# Mutating a nanobody against a DUF2288 protein

The target is a DUF2288 domain-containing protein from Pseudomonadota.

Target sequence: MEQPPNISAPGNTATDSYQALKTKLNKETAKINWQELQRHYASGAVIAVANGNDLIEVACQFSLDNKEAVEQWLTSGAMVKVDDQQAAQWFEQQATLWAVVVAPWVLVQEIVQPL

Starting nanobody, numbered sequentially along the chain: ELQLVESGGGLVQAGGSLTVSCAASGDLSDYNSMGWSRQAPGKERELVAEIERSGITDYADTVKGRFTISRDNAKNTLYLQMNSLKPEDTAMYYCAAQRPGGGGPSTHWGQGTQVTVSG

Predicted complex (target, then binder):
């Protein structure tokens, strides 16, 4: 089964301002241990971006309040709110994740090929 | 395509110092972290040091206080300064660059440079 195409945000045209936002959010993306996100998880603010999807593009569209892109990713399963089963797994594994804050949300993605 | 080329390895006496370098060519704009891992014969590869684009660093416990990772963004070069070297630091040292999701592999590896600590 082929992986679904990576969904580009609607109106995805590269501009200087969009590229600047992308660079900013890339610089703000960091690795964090799941244990450090417990308050954000408890408030329901953590959203997982599925592997194969571009975390930085997702973060950009959240920052631009692109409701259509967010709806498409939720419908396709490219991103989901972190549920209790996933949270428990990451807690037990002491998982380290990619994370970027786009207030009030924290977007996370698993590290597929660790260093 | 991104290419990572390590250099600076060699033979050094215990207690000595050595700097290994990793020259990157190609587009690093999508890569959020770079780092050094090492593999000794018969052992699994282990992370030695990592530096994120933000400047945040992380070190293996076995090298904390002895090794320093740094990056020169103007030269696209990653460095590992190794001080107070021990025979157990002997390994092939690999440079790597890592990015979150998107197209292509998330981790890109160099070919490695051998560090051998005698004594």
């Amino acid at each position: 089964m082929e992986q679904p195409p990576n969904i580009s945000a609607p109106g995805n045209t590269a501009t200087d301002s969009y590229q600047a936002l992308k660079t900013k959010l890339n610089k703000e993306t960091a690795k964090i241990n799941w244990q450090e996100l417990q308050r954000h998880y408890a408030s329901g603010a953590v959203i997982a971006v599925a592997n194969g999807n571009d975390l930085i593009e997702v973060a950009c569209q959240f920052s631009l309040d692109n409701k259509e892109a967010v709806e498409q990713w939720l419908t396709s399963g490219a991103m989901v709110k972190v549920d209790d089963q996933q949270a428990a797994q990451w807690f037990e594994q002491q998982a380290t994740l990619w994370a970027v804050v786009v207030a009030p949300w924290v977007l996370v993605q698993e590290i597929v090929q660790p260093l | 395509e991104l290419q990572l080329v390590e250099s600076g390895g060699g033979l050094v006496q215990a207690g000595g110092s050595l700097t290994v370098s990793c020259a990157a060519s190609g587009d690093l704009s999508d890569y959020n972290s770079m780092g050094w891992s090492r593999q000794a014969p018969g052992k699994e590869r282990e992370l030695v040091a990592e530096i994120e684009r933000s400047g945040i660093t992380d070190y293996a416990d076995t090298v904390k206080g002895r090794f320093t990772i740094s990056r020169d963004n103007a030269k696209n070069t990653l460095y590992l300064q190794m001080n107070s070297l021990k025979p157990e630091d002997t390994a092939m040292y690999y440079c790597a660059a890592q990015r979150p999701g998107g197209g292509g592999p998330s981790t890109h590896w160099g070919q490695g440079t051998q560090v051998t600590v005698s004594g």

Every structure and outcome here is computed, and none is measured.

## Round 1: S33A and R53Q

With S33A and R53Q introduced, predicted affinity holds about steady. In the binder's CDR2, Arg53 hydrogen-bonds to target Asn26 and rests against Lys27, while Gln53 only grazes them. Position 33 in CDR1 makes little contact either way, and binder Pro100 loses its packing with target Ile56. The contacts don't explain why these losses cost so little. The starting design remains the template, the running best on which each round builds.

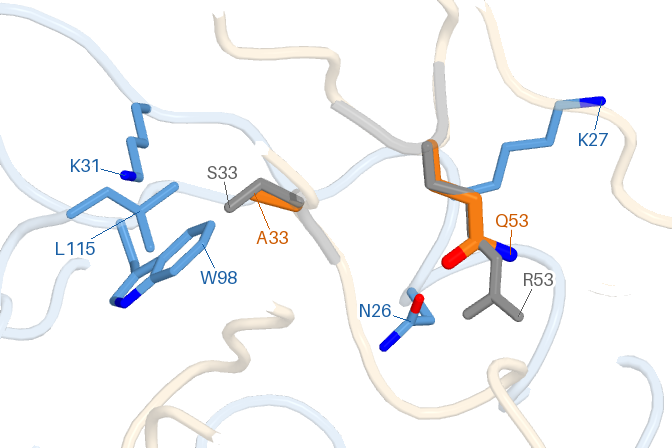
R53Q and S33A, with old side chains in gray, new ones in orange, and target Asn26, Lys27, Lys31, Trp98 and Leu115 in blue. In every panel, a dashed line is a polar contact in that particular model; some don't hold up in repeat predictions, and the text doesn't count them.

## Round 2: S54W and G102Y

With S54W and G102Y in place, the nanobody is predicted to bind worse. Its Ser54 brushes target Lys27, and Gly102 in CDR3 skims target Asn53 and Asp54. The variant cannot be placed reliably on the target, so either aromatic could be responsible. Neither is kept.

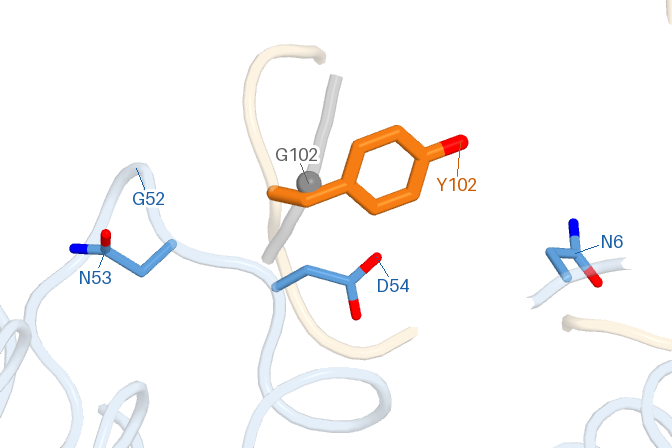
G102Y beside target Asn6, Gly52, Asn53 and Asp54.

## Round 3: G35Y and R99L

If G35Y and R99L are made, binding is expected to weaken. Binder Gly35 lightly touches target Leu115, as binder Arg99 does target Trp98. Tyrosine may need more room than the glycine site offers, but there is no dependable pose to check, and the template stands.

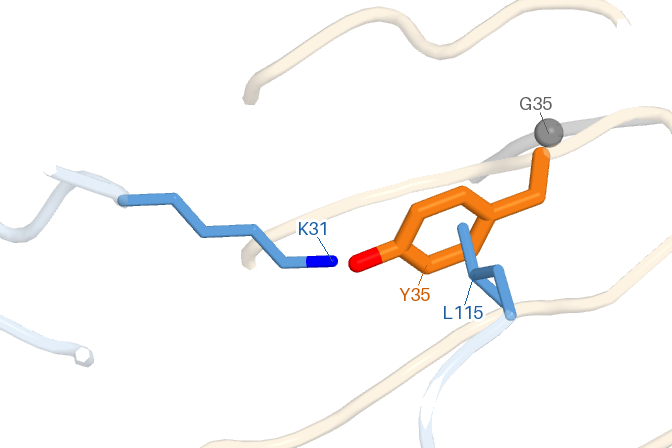
G35Y laid onto the template's pose, near target Lys31 and Leu115.

## Round 4: Q98F and P100F

After Q98F and P100F, predicted affinity is far lower. In the binder's CDR3, Gln98 hydrogen-bonds to target Lys31 and the Gln113 backbone while lying against Trp98 and Leu115. Binder Pro100 nestles among target Leu55, Ile56 and Trp98. Phenylalanine offers neither an amide nor proline's rigidity, which may be why no clear pose emerges. Both are dropped.

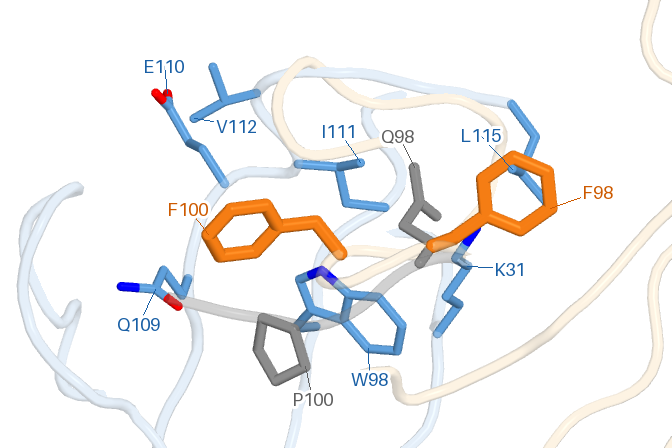
Q98F and P100F laid onto the template's pose, with target residues including Lys31, Trp98, Gln109 and Leu115.

## Round 5: P100L and G101H

Introducing P100L and G101H lowers computed affinity and leaves the pose uncertain. In the template, which stays, Pro100 meets a hydrophobic patch and the Gly101 backbone hydrogen-bonds to target Gln109. Leucine is hydrophobic too, so the trouble may be loop shape, which proline and glycine both influence.

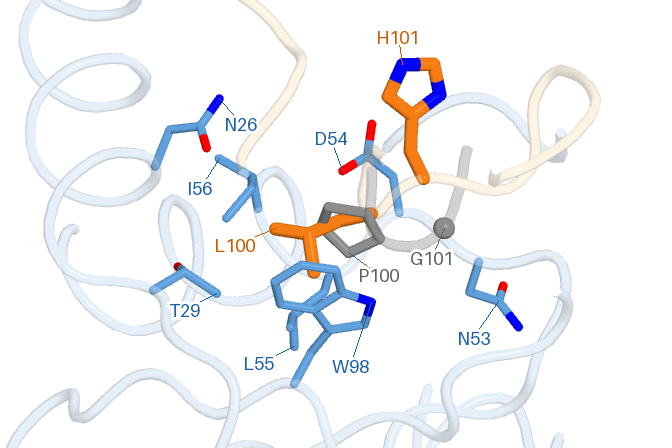
P100L and G101H among target residues including Leu55, Ile56 and Trp98.

## Round 6: G35M

With G35M in place, modelled binding is worse. No trustworthy pose results, but this single mutation suggests that a long side chain fits poorly beside target Leu115, even a hydrophobic one. The binder keeps Gly35.

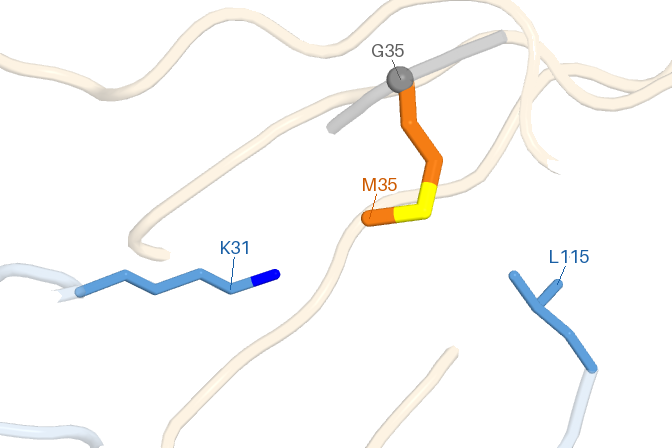
G35M next to target Lys31 and Leu115.

## Round 7: G35V and E52V

If G35V and E52V are made, the nanobody is expected to bind far worse. Its Glu52 lies against target Ala30, but where the valines would sit is unclear. Crowding at binder position 35 would fit the earlier rounds, though Val52 may contribute. The template is unchanged.

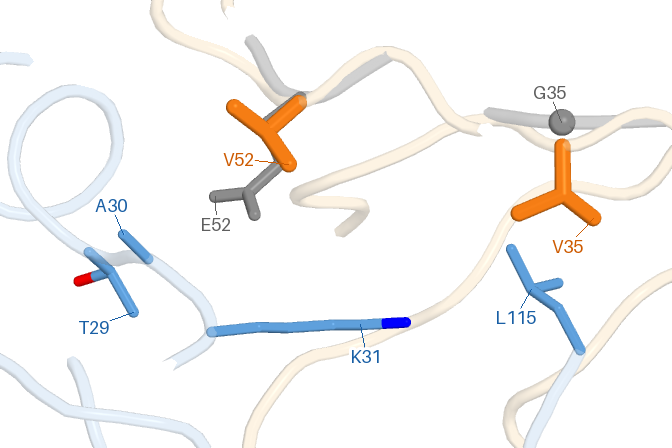
E52V and G35V laid onto the template's pose, with target Thr29, Ala30, Lys31 and Leu115.

## Round 8: G102F

After G102F, predicted affinity is about the same. Binder Phe102 packs against target Gly52, Asn53 and Asp54, where glycine made only glancing contact. A nonpolar ring probably gains little by covering such a polar loop. The template keeps its glycine.

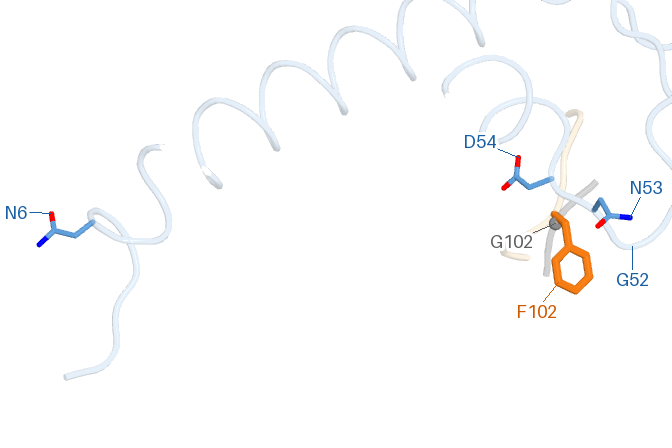
G102F with target Asn6, Gly52, Asn53 and Asp54.

## Round 9: E52T and A96L

With E52T and A96L introduced, computed affinity falls sharply and no reliable pose is found. Binder Ala96, like Gly35, just reaches target Leu115, so leucine may crowd that spot. Alternatively, threonine, branched close to the backbone like valine, may sit badly against target Ala30. Neither is carried forward.

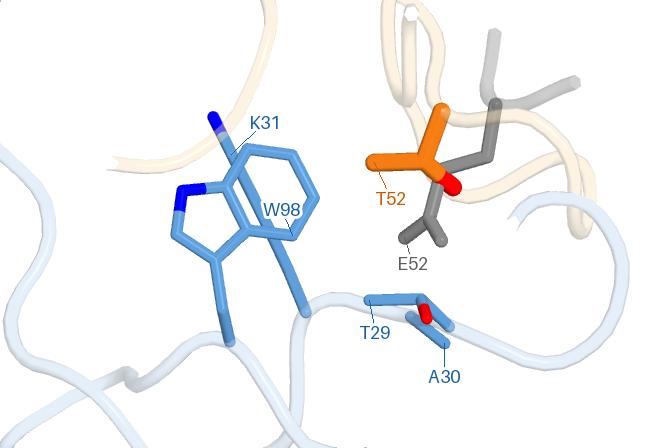
E52T near target Thr29, Ala30, Lys31 and Trp98.

## Round 10: E52M

With E52M in place, the nanobody is predicted to bind better. Its glutamate packed only against target Ala30, whereas methionine also reaches Lys31 and Trp98. A flexible, uncharged chain plausibly suits their nonpolar surfaces. The gain comes even though binder Ser106 and Thr107 lose hydrogen bonds to target Gln113. This becomes the template.

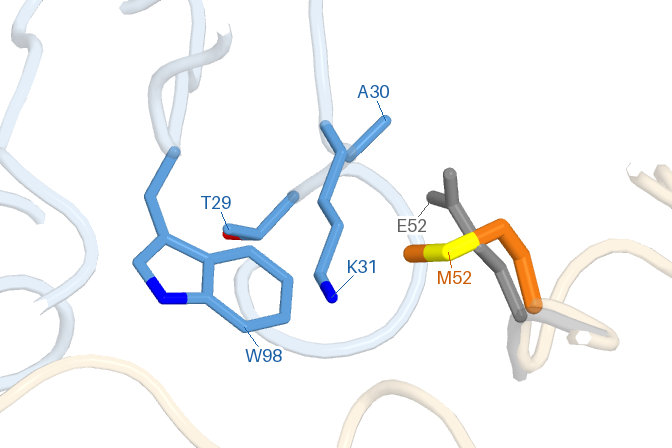
E52M with target Thr29, Ala30, Lys31 and Trp98.

## Round 11: R53E and G102L

Make R53E and G102L, and expected binding is worse. Binder Glu53 still leans on target Lys27, binder Leu102 meets target Asp54, and binder Thr107 gains a hydrogen bond to the target's Gln113 backbone. These contacts don't account for the decline, and both mutations are set aside.

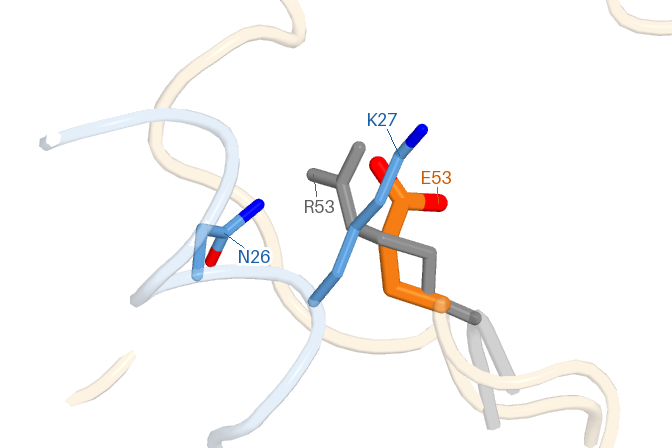
R53E beside target Asn26 and Lys27.

## Round 12: G101S

After G101S, predicted affinity is higher. Binder Ser101 keeps the backbone hydrogen bond to target Gln109 and adds one to the backbone of target Gly52. The likely benefit is a hydroxyl that finds a partner while adding little bulk. G101S joins E52M in the template.

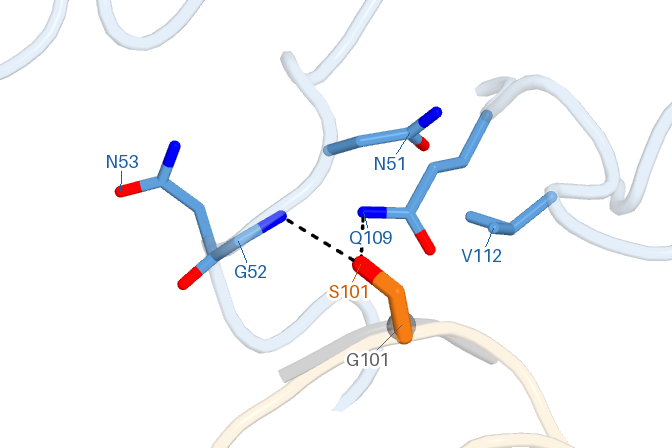
G101S among target Asn51, Gly52, Asn53, Gln109 and Val112.

## Round 13: N32Y and P100W

With N32Y and P100W introduced, modelled affinity drops steeply. In CDR1, binder Asn32 hydrogen-bonds to the side chain and backbone of target Asn26 and contacts Thr29 and Trp98. Binder Pro100 sits against target Leu55 and Trp98. The variant has no convincing pose, echoing the earlier replacements of this proline, and is discarded.

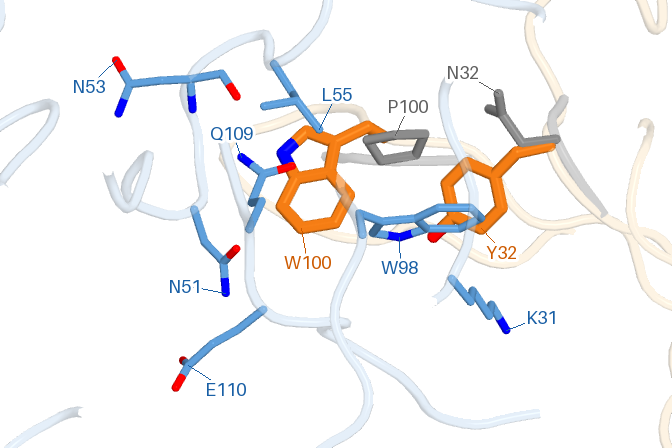
P100W and N32Y laid onto the template's pose, with target residues including Lys31, Leu55 and Trp98.

## Round 14: N32Y and G104N

With N32Y and G104N in place, predicted binding is better. Binder Tyr32 trades the hydrogen bonds to target Asn26 for packing against Ala30, Lys31 and Trp98, a surface that should suit a broad ring. Binder Asn104 brushes target Gln113, where glycine had no steady contact.

Elsewhere, binder Arg53 gains hydrogen bonds to the backbone of target Asn26 and Thr29, binder Pro100 exchanges target Leu55 for Thr29, and binder Ser101 loses its bonds to target Gly52 and Gln109. Neither mutation is tested alone, so they share the credit and both enter the template. The result also points to P100W as the likelier problem in round 13.

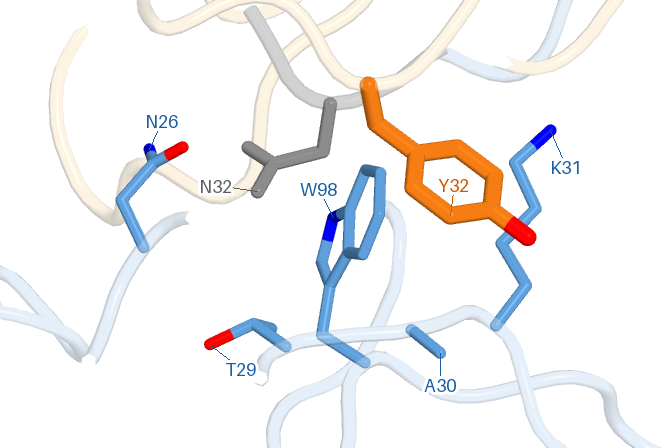
N32Y with target Asn26, Thr29, Ala30, Lys31 and Trp98.

## Round 15: G103L

If G103L is made, binding is expected to be far worse. Binder Gly103 grazes target Asn53 and leucine grazes Asp54, too small a difference to explain the loss. CDR3 may need a backbone shape that favors glycine, which the template retains.

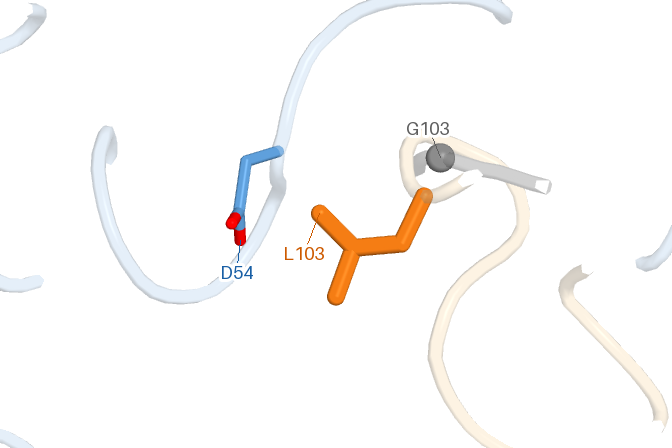
G103L near target Asp54.

## Round 16: R53E

After R53E alone, predicted affinity is much lower. Binder Arg53 now hydrogen-bonds to target Asn26 and to the backbone of Asn26 and Thr29, while lying along Lys27. Glutamate holds no steady contact, probably because it cannot donate hydrogen bonds to backbone carbonyls. Arginine had less to lose in round 11, which may explain the milder decline there. Arg53 stays.

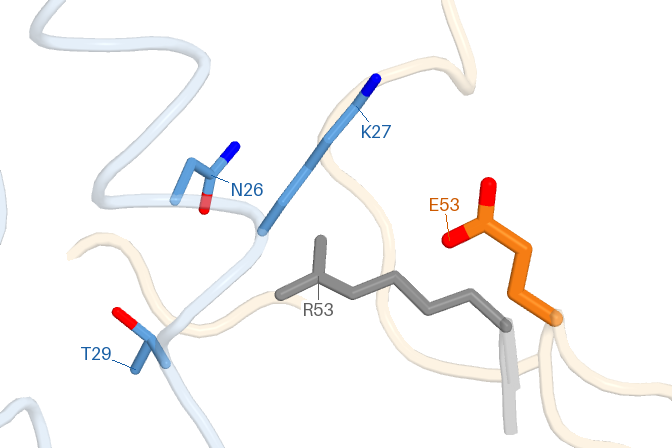
R53E with target Asn26, Lys27 and Thr29.

## Round 17: R99L

With R99L introduced, computed affinity falls a long way and the pose becomes unreliable. Binder Arg99 only skims target Trp98, so direct contact offers no explanation. It may instead help support CDR3, which would also fit round 3. The mutation is left out.

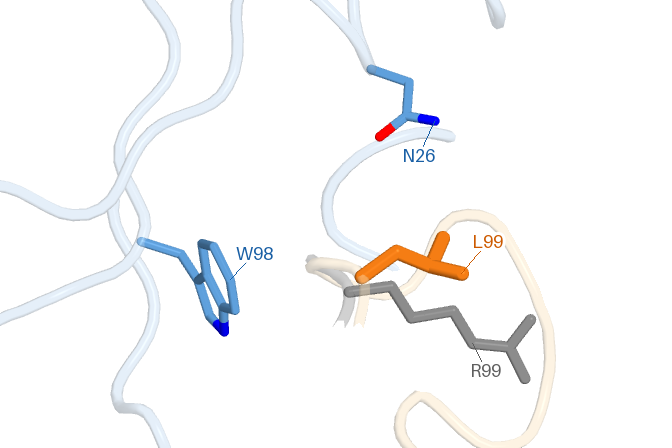
R99L near target Asn26 and Trp98.

## The final design

The best design comes from round 14 and carries N32Y, E52M, G101S and G104N. It is predicted to bind far better than the starting nanobody, with a confidently modelled interface.

Final sequence: ELQLVESGGGLVQAGGSLTVSCAASGDLSDYYSMGWSRQAPGKERELVAEIMRSGITDYADTVKGRFTISRDNAKNTLYLQMNSLKPEDTAMYYCAAQRPSGGNPSTHWGQGTQVTVSG

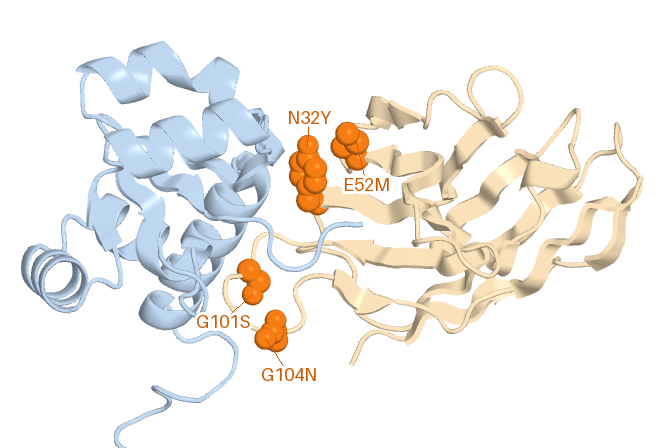
The final complex, with the target in pale blue, the binder in pale orange and the mutated side chains as orange spheres.

## What this target wants

The predictions favor hydrophobic or aromatic side chains facing target Ala30, Lys31 and Trp98. Methionine at binder position 52 helps on its own, and Tyr32, introduced alongside Asn104, covers this patch in the final model. Binder Pro100 rests against target Thr29, Ile56 and Trp98, while the binder's framework residues Leu47 and Trp109 meet target Leu115.

Around that packing, they favor well-placed polar groups. Binder Arg53 donates hydrogen bonds to target Asn26 and Thr29, binder Glu50 forms a salt bridge with target Lys31, and the amide of binder Gln98 links target Lys31 and Gln113. Binder Ser106 and Thr107 also hold target Gln113. A small serine suits binder position 101, though its hydrogen bonds do not persist.

The predictions argue against glutamate at binder position 53, leucine at 99 or 103, and bulk at 35. Replacing Gln98 or Pro100, or enlarging Ala96, also looks risky, although that evidence comes only from paired mutations. A binder residue that hardly touches this target is not necessarily free to change.